# Substitutions in an antibody against a HicB-like antitoxin domain

A lone lysine sits among aspartates and glutamates at this site on the target, a bacterial HicB-like antitoxin domain-containing protein. The binder is an antibody Fv. Every structure here is a model, and every verdict on binding is a prediction drawn from the modeled interface rather than a measurement.

Target sequence: MTMRAIKIIVEKHNDGYIAYPLGIKGVVVGEGDSYEEALADVKSAIHCHIETFGQEVLEEESTVLEAFVAEAEVPI

Starting design: VH: QVQLVQSGAEVKKPGASVKVSCKASGYTFTDRKMNWMRQAPGQGLEWMGWIRPLGDSTTYADKFQGRVTFTLDTSISTAYMELSRLRSDDTAVYYCARKGLDDDSLRTYWGQGTLVTVSS VL: DVVMTQSPLSLPVTLGQPASISCRSSQSLLDIPGDNILHWYLQKPGQSPQLLIYLASNRASGVPDRFSGSGSGTDFTLKISRVEAEDVGVYYCMQTLLPPYTFGQGTKLEIK

Backbone model:
């Protein structure tokens, strides 16, 4: 079994948490009532995603060096 | 409005199976887990597990592992719970439930319940 | 599995008087961001359960302000400042920190 560190974003919403990886091809999402559950869920979802589509979905993961959250005013 | 409508009451004999439906409306069916609970007459609430619409993944409480199956029909926004090898202590009201938002506050929506009576 | 223990299991109360229900969990329900993943439900006679309090202390929409929740970690309390006739039913605490989700045994509130 090979372990790989994958960058995960966990978002808090009014009705719970969602989590998703950065730099992985395709859409993979986990969810839960808690941060802990959402994180566990996305890890399981990533594993299933790789089993279904192959390790090539990880080819661009290393191109994400850092992620930042910014707030900007935008005319609308 | 989020609404969960369950199938009608059932009477079953020991050893049989029952399949309870839960039709959802008022939200996008595929973006939330559907939970199943039950309550024996005069007893407390018991969580049976959940099914995630996207990907059809399930989690079952250990007590029900091997006897319960959750399924979905996303074309009609309906979740199903099937419990097999019924015995008298499976007599209960079965509920489906899910989360949603109502006026910026968290809310959990429950179906009206389905009474399943197991008797010889 | 997280065991949820309520007390009392039976709570006779005089109309207009306060009521208090305790819920204890076998492990902390405090999540990493700081919320306690503990909820309170009321099941009125003949009805489905309805959410009263979520995340230990937040009232759900439409719940009167005579209901309040408090506590952290393993010890939680639901309080009703003045019991009214419509408050009769069974109160449950529930944790959803991690599966399997678990309920307390229930507290039956009735008017004496």

Binder residues are marked HC (heavy chain) or LC (light chain), and all others belong to the target. Numbering is sequential along each chain.

At the start, HC R32, K33, R52 and K99 form salt bridges with target carboxylates, while the light chain covers target D33 through E37 and reaches the lysine, K12. Each trial is compared with the parent, the best design so far, which changes only when a variant ranks higher.

## Trial 1: HC K99->Y, HC L101->Y, LC T96->K

What happens with HC K99->Y and HC L101->Y in CDR-H3, plus LC T96->K in CDR-L3?

Prediction: The variant ranks lower. In the parent, HC K99 forms a salt bridge with target D33, LC T96 hydrogen-bonds to the same aspartate, and HC L101 only grazes D15. The variant cannot be placed reliably, so disruption around D33 is a plausible but untested explanation.

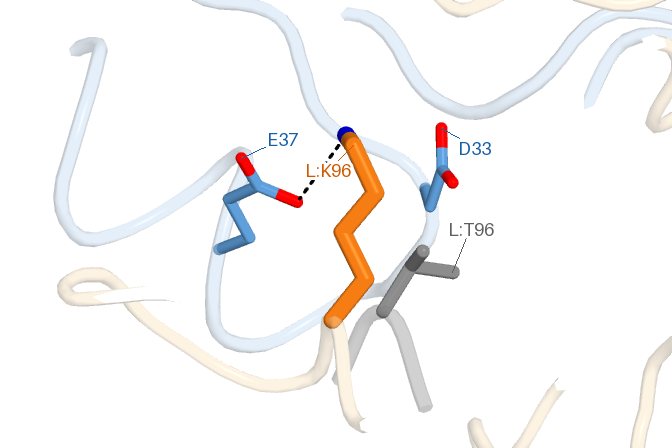
LC T96->K is shown with the old side chain gray, the new one orange, and target D33 and E37 blue. These views use one predicted model apiece and draw its polar contacts as dashes; the text follows the consensus of the predictions, so the two can differ.

## Trial 2: LC L97->Y

How does LC L97->Y in CDR-L3 fare?

Prediction: The substitution is computed to be favorable, and this design becomes the parent. Tyrosine keeps the backbone hydrogen bond to target S34 and adds packing against E36, which also gains contact with LC I32 and loses it with LC L98. The broad ring probably covers the glutamate better than leucine can.

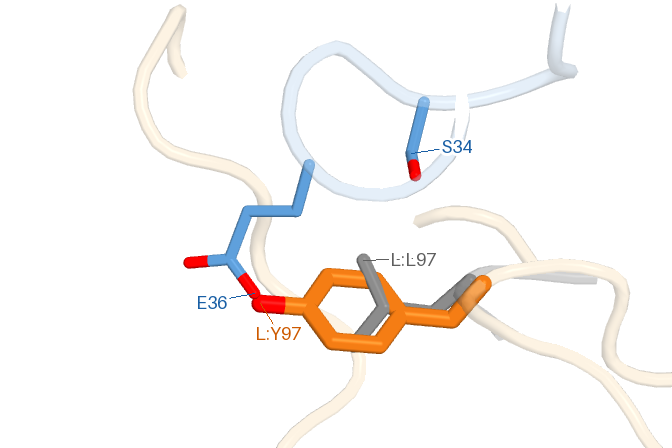
LC L97->Y is shown beside target S34 and E36.

## Trial 3: HC K99->N, LC D35->S, LC Y101->P

What follows from combining HC K99->N, LC D35->S and LC Y101->P?

Prediction: Predicted binding is much weaker. The substitutions remove the charges that pair HC K99 with target D33 and LC D35 with K12, along with the LC Y101 hydroxyl that bonds to E37. No trustworthy model of the new complex emerges, and the cost cannot be divided among the three.

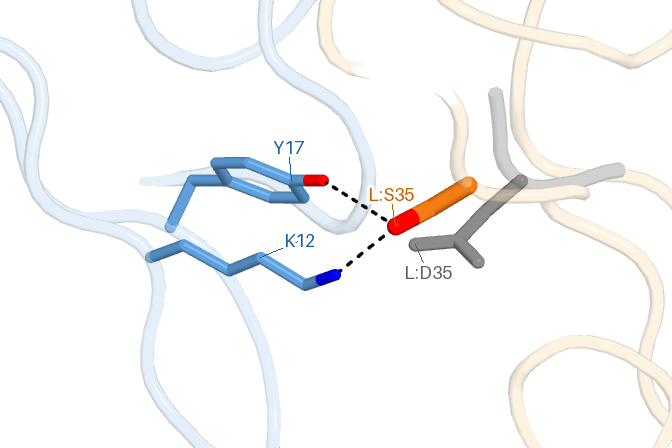
LC D35->S appears with target K12 and Y17.

## Trial 4: HC W50->Y, HC G55->D, LC I32->G

What do HC W50->Y and HC G55->D in CDR-H2 do alongside LC I32->G in CDR-L1?

Prediction: Together they rank higher, and all are carried forward. LC position 32 trades packing against target Y35 and E36 for a backbone hydrogen bond to E36, perhaps because glycine lets the loop approach differently. HC Y50, like the tryptophan, only brushes E37 and D41, and HC D55 comes just within reach of A45 and C48.

Elsewhere, HC R32 gains a salt bridge to E31, and HC R52 now bonds to S44 and rests against A45. No single substitution can take the credit.

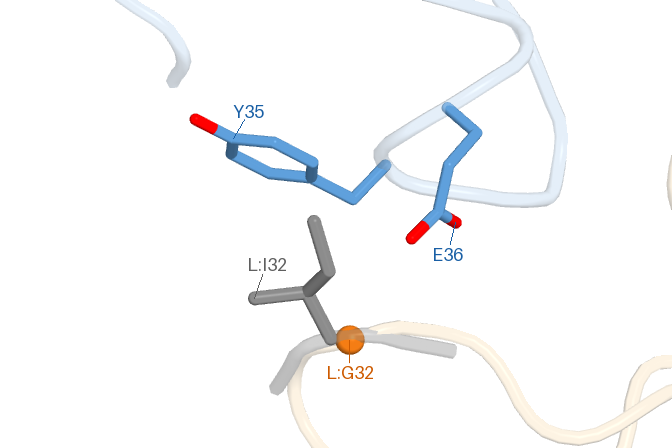
LC I32->G is drawn next to target Y35 and E36.

## Trial 5: HC D103->S, LC D31->Y

What is the effect of replacing two aspartates through HC D103->S and LC D31->Y?

Prediction: The pair is predicted to be strongly deleterious. HC D103 has no stable target contact, but LC D31 hydrogen-bonds to Y17 and the backbone of Y35. Although it lies near the like-charged E36, the small aspartate may fit where tyrosine cannot. The variant's placement is too uncertain to confirm this.

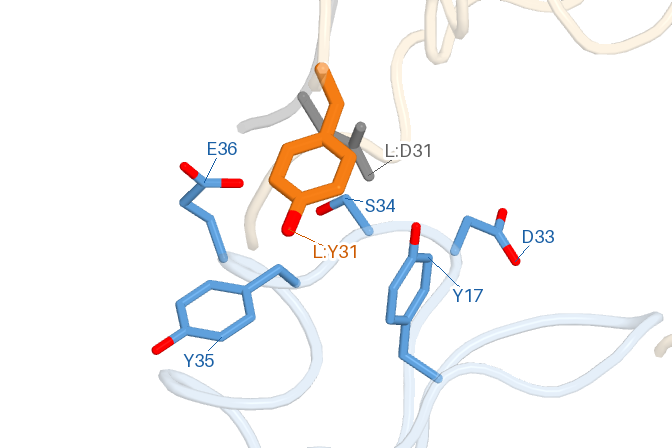
LC D31->Y is shown among target Y17, D33, S34, Y35 and E36.

## Trial 6: HC K99->D

How does the charge reversal HC K99->D affect the design?

Prediction: Predicted affinity is far lower. The parent's lysine bridges to target E31 and D33 and donates a hydrogen bond to the D15 backbone. The variant has no dependable pose, but aspartate is shorter and would be expected to repel these carboxylates.

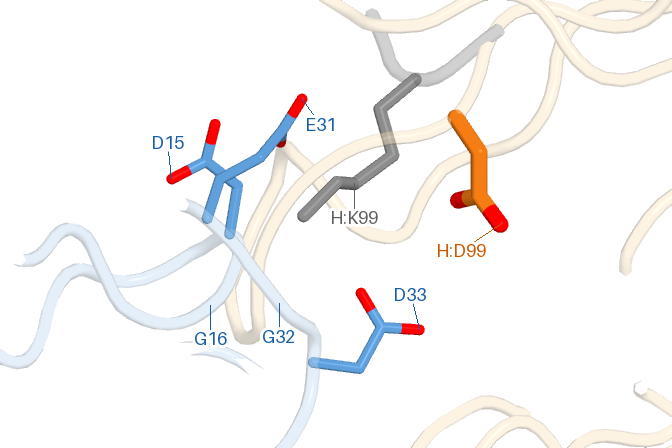
HC K99->D is laid onto the parent's pose near target D15, E31 and D33.

## Trial 7: HC L101->R, HC L106->R

What comes of HC L101->R and HC L106->R in CDR-H3?

Prediction: The pair is predicted to be beneficial and joins the parent. HC R106 keeps leucine's packing against target D15 and adds a salt bridge to D33, which also gains a hydrogen bond from LC H39. HC position 101 goes from no steady contact to skimming D15. Positive charge suits this acidic loop, and the contacts point toward HC R106, though neither substitution is tested alone.

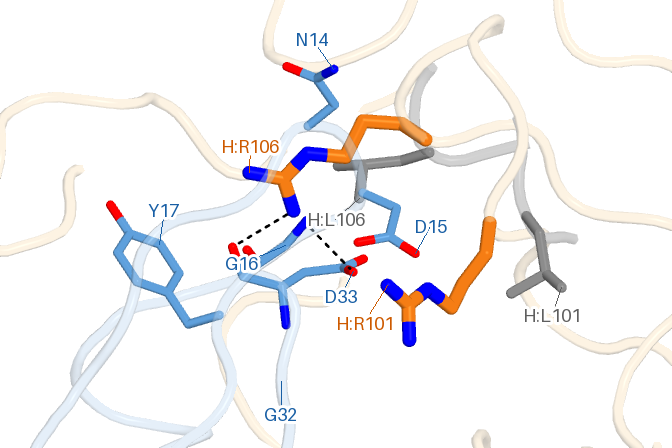
HC L106->R and HC L101->R appear with target N14, D15 and D33.

## Trial 8: LC D35->G

What does LC D35->G do in CDR-L1?

Prediction: The design ranks far lower. The salt bridge to target K12 disappears, and HC R52 loses contacts along the target helix. New backbone hydrogen bonds from LC P33 to K12 and from LC G34 to Y17 apparently cannot replace the charge pair.

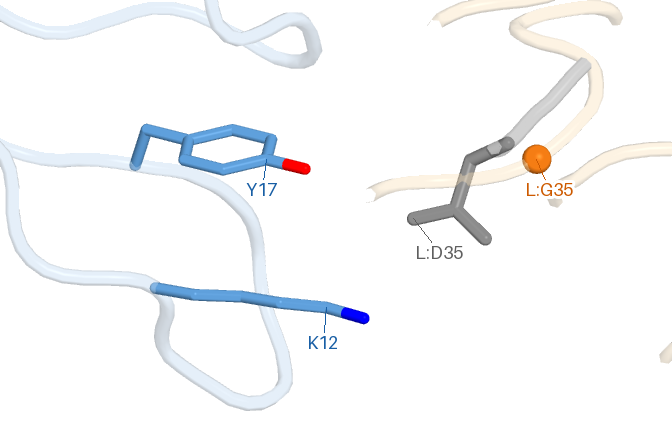
LC D35->G is shown with target K12 and Y17.

## Trial 9: LC P33->L, LC Y101->R

Where do LC P33->L and LC Y101->R leave the design?

Prediction: Predicted binding is much weaker. LC position 33 shifts its packing from target Y17 and Y35 to K12 and Y17. LC R101 replaces tyrosine's hydrogen bond and packing at E37 with salt bridges to D33 and E37. Meanwhile, HC R32 loses its bridge to E31 and HC K33 its bridge to E37, although D41 gains hydrogen bonds. The arginine may compete with existing charge pairs, or losing proline may loosen CDR-L1.

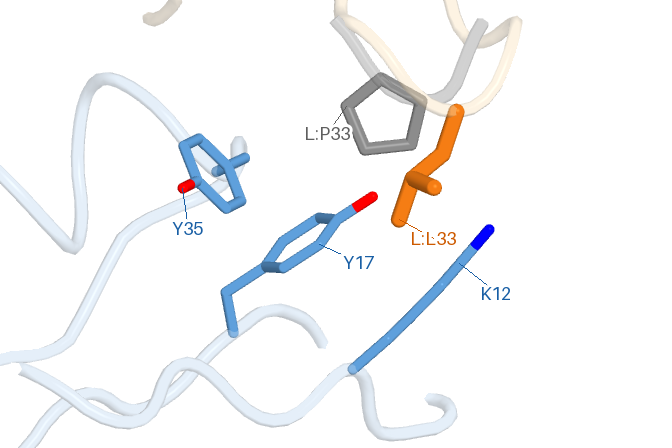
LC P33->L is drawn with target K12, Y17 and Y35.

## Trial 10: HC K33->Y

How does the interface respond to HC K33->Y in CDR-H1?

Prediction: The substitution is computed to be unfavorable. Tyrosine still contacts target E31 and both packs against and hydrogen-bonds to D41, but lysine's salt bridges to E37 and D41 are gone. HC R52 and HC L54 also lose some packing. A neutral ring seems a poor exchange for a cation between two carboxylates.

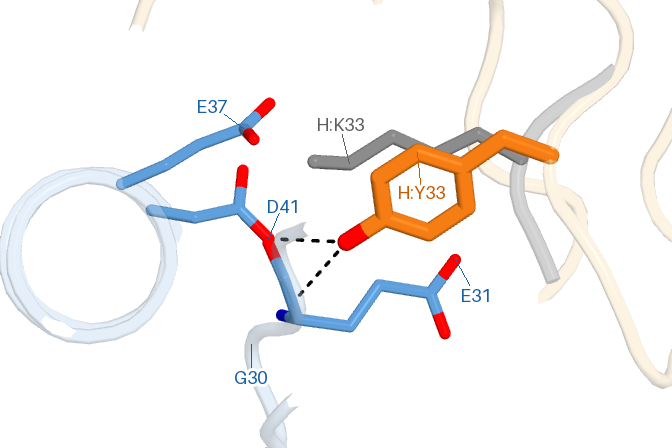
HC K33->Y appears beside target E31, E37 and D41.

## Trial 11: LC Y97->L

What if LC Y97->L restores the starting residue?

Prediction: Predicted affinity is lower. The backbone hydrogen bond to target S34 survives, but the ring's packing against S34 and E36 and the hydrogen bond to E36 do not. This agrees with trial 2 and suggests that the tyrosine side chain still contributes in the current parent.

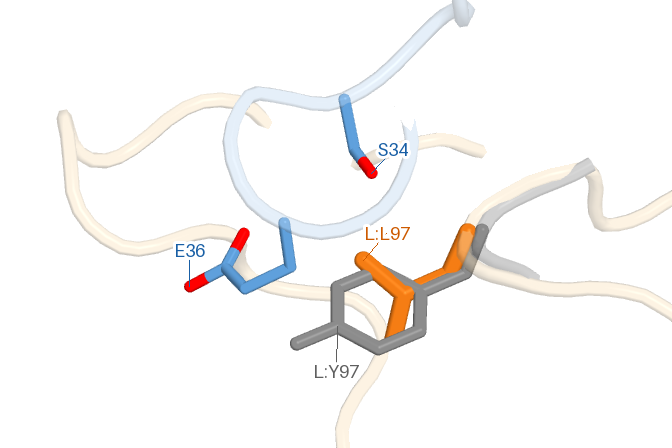
LC Y97->L is shown next to target S34 and E36.

## Trial 12: LC D31->I, LC D35->W

What happens when CDR-L1 takes the hydrophobic substitutions LC D31->I and LC D35->W?

Prediction: The variant ranks far lower. Neither side chain can reproduce the polar contacts of the aspartate it replaces, LC D31 with target Y17 and Y35 or LC D35 with K12. That loss is a likely cause, though the new complex cannot be modeled with confidence.

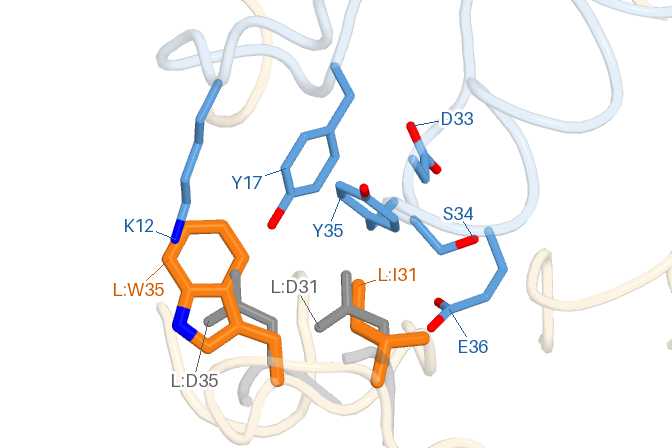
LC D31->I and LC D35->W are laid onto the parent's pose near target K12, Y17, Y35 and E36.

## Trial 13: HC L54->V, HC S105->H, HC R106->K

How do HC L54->V, HC S105->H and HC R106->K perform together?

Prediction: The set is predicted to be deleterious. Valine loses leucine's packing against target V27 and V29, and lysine keeps neither of arginine's contacts with D15 and D33. Histidine reaches N14 and D15, which serine does not, and other heavy-chain contacts rearrange. Even conservative substitutions may sacrifice useful reach, although their separate effects are unknown.

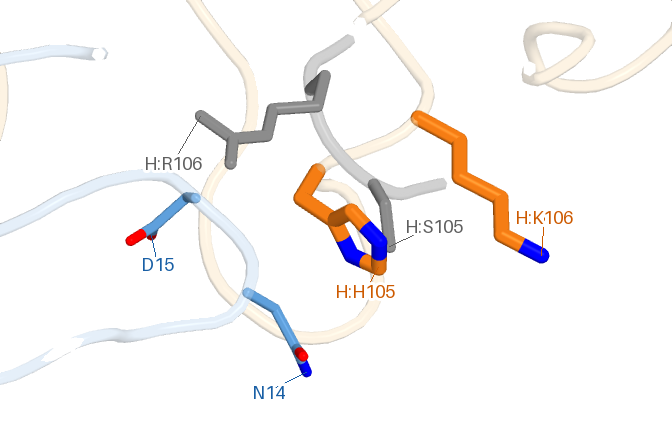
HC R106->K and HC S105->H appear with target N14 and D15, with the parent laid onto the new pose.

## Trial 14: HC D55->N, HC S57->D, HC R106->P

What results from HC D55->N, HC S57->D and HC R106->P?

Prediction: Predicted binding is weaker. Both CDR-H2 positions stay at the fringe of the interface near target C48. Proline still lies against D15 but cannot form the salt bridge to D33, and HC R52 loses its bond to S44. As in trial 13, the missing D33 bridge is a reasonable suspect.

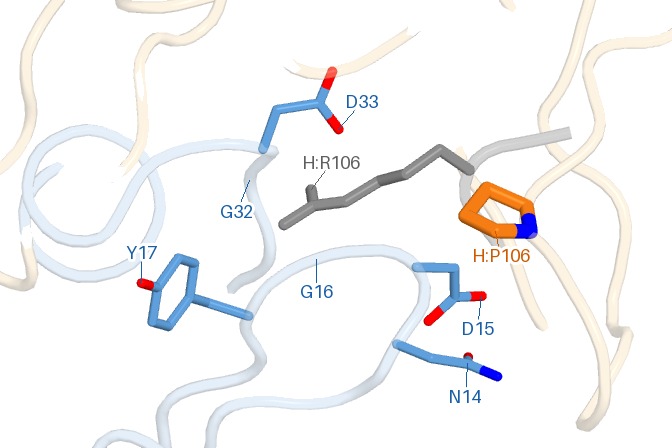
HC R106->P is drawn with target N14, D15 and D33.

## Trial 15: HC K33->V, LC D31->N

What is the outcome of pairing HC K33->V with LC D31->N?

Prediction: The combination is computed to be highly unfavorable. Valine cannot make lysine's salt bridges to target E37 and D41. Asparagine removes the like charge near E36 but may alter the hydrogen bonds to Y17 and Y35. The variant's binding geometry is unresolved, and either change could contribute.

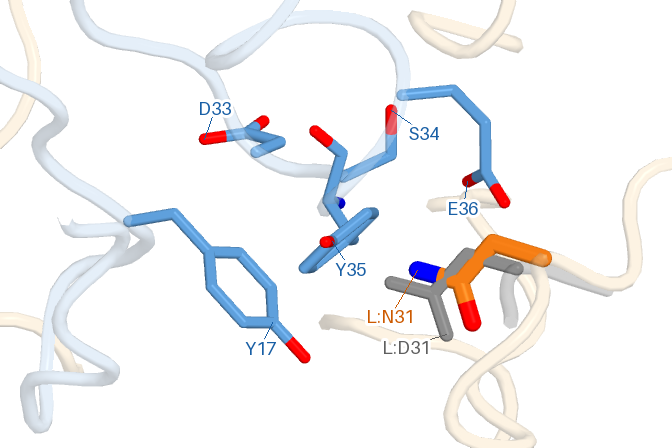
LC D31->N is laid onto the parent's pose beside target Y17, S34, Y35 and E36.

## Trial 16: HC S105->R

What does HC S105->R do in CDR-H3?

Prediction: It is predicted to be neutral, so the parent keeps serine. Neither side chain holds a steady contact with the target. Extra positive charge appears to offer little without a partner, even against an acidic surface.

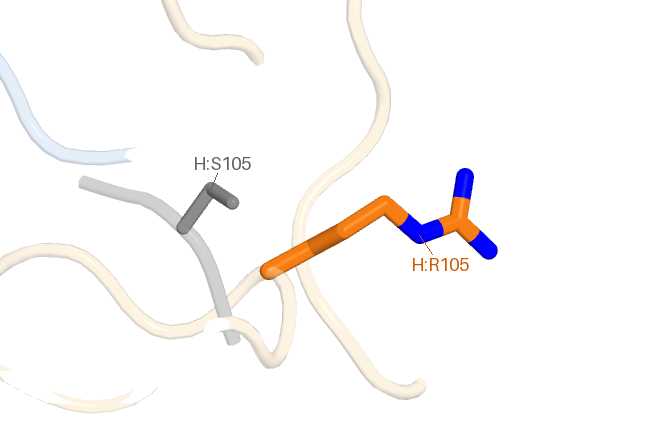
HC S105->R is shown with the parent laid onto the new pose and no target residue close enough to draw.

## Trial 17: LC Y101->D

How does LC Y101->D in CDR-L3 compare with the parent?

Prediction: It ranks far lower. A ring that packs against target E37 and hydrogen-bonds to it gives way to a negative charge beside that glutamate. HC R52 and HC K99 lose contacts too. Repulsion probably compounds the loss of the ring.

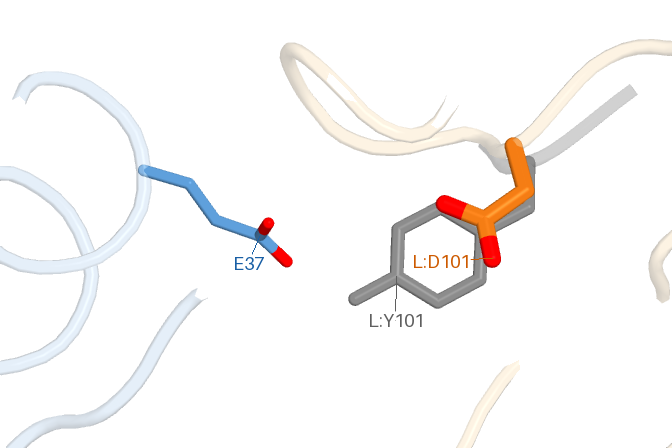
LC Y101->D appears next to target E37.

## Trial 18: HC R52->I

What follows from HC R52->I in CDR-H2?

Prediction: Predicted affinity is much lower. Arginine lies along the target helix, pairing with D41, bonding to S44 and touching A45, whereas isoleucine only rests against E31. HC K33 also loses its bridge to D41. The helix seems to call for a long, positively charged hydrogen-bond donor.

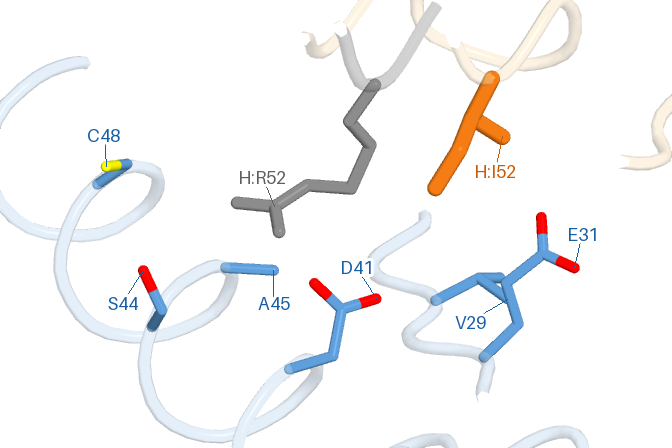
HC R52->I is shown with target E31, D41, S44 and A45.

## The final design

The best design comes from trial 7. It carries HC W50->Y, G55->D, L101->R and L106->R, with LC I32->G and L97->Y. It ranks far higher than the start, and its interface is predicted with confidence.

Final sequence: VH: QVQLVQSGAEVKKPGASVKVSCKASGYTFTDRKMNWMRQAPGQGLEWMGYIRPLDDSTTYADKFQGRVTFTLDTSISTAYMELSRLRSDDTAVYYCARKGRDDDSRRTYWGQGTLVTVSS VL: DVVMTQSPLSLPVTLGQPASISCRSSQSLLDGPGDNILHWYLQKPGQSPQLLIYLASNRASGVPDRFSGSGSGTDFTLKISRVEAEDVGVYYCMQTYLPPYTFGQGTKLEIK

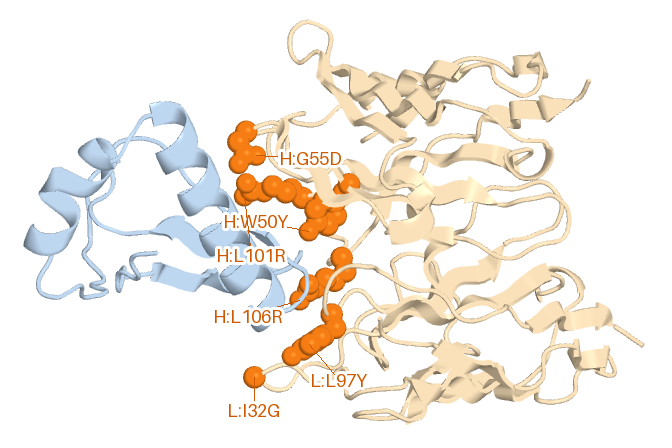
The whole final complex shows the target in pale blue, the binder in pale orange, and side chains that differ from the start as orange spheres.

## What does this target want from a binder?

The predictions favor long, positive heavy-chain side chains that meet target carboxylates directly: HC K33 at E37 and D41, HC R52 at D41, and HC K99 at E31 and D33. Arginine at HC position 106 also appears useful against D33, though that evidence comes from combined substitutions.

On the light chain, they favor LC D35 opposite the lone lysine, K12, and the tyrosines LC Y97 and LC Y101, which offer packing and hydrogen bonds to E36 and E37. Less directly, they support keeping the small polar LC D31, followed by glycine and proline.

The predictions argue against acids at HC position 99 or LC position 101, and against trading established salt bridges for neutral contacts. Added positive charge is no guarantee: it appears to help when it reaches a carboxylate and leaves the existing pairs intact.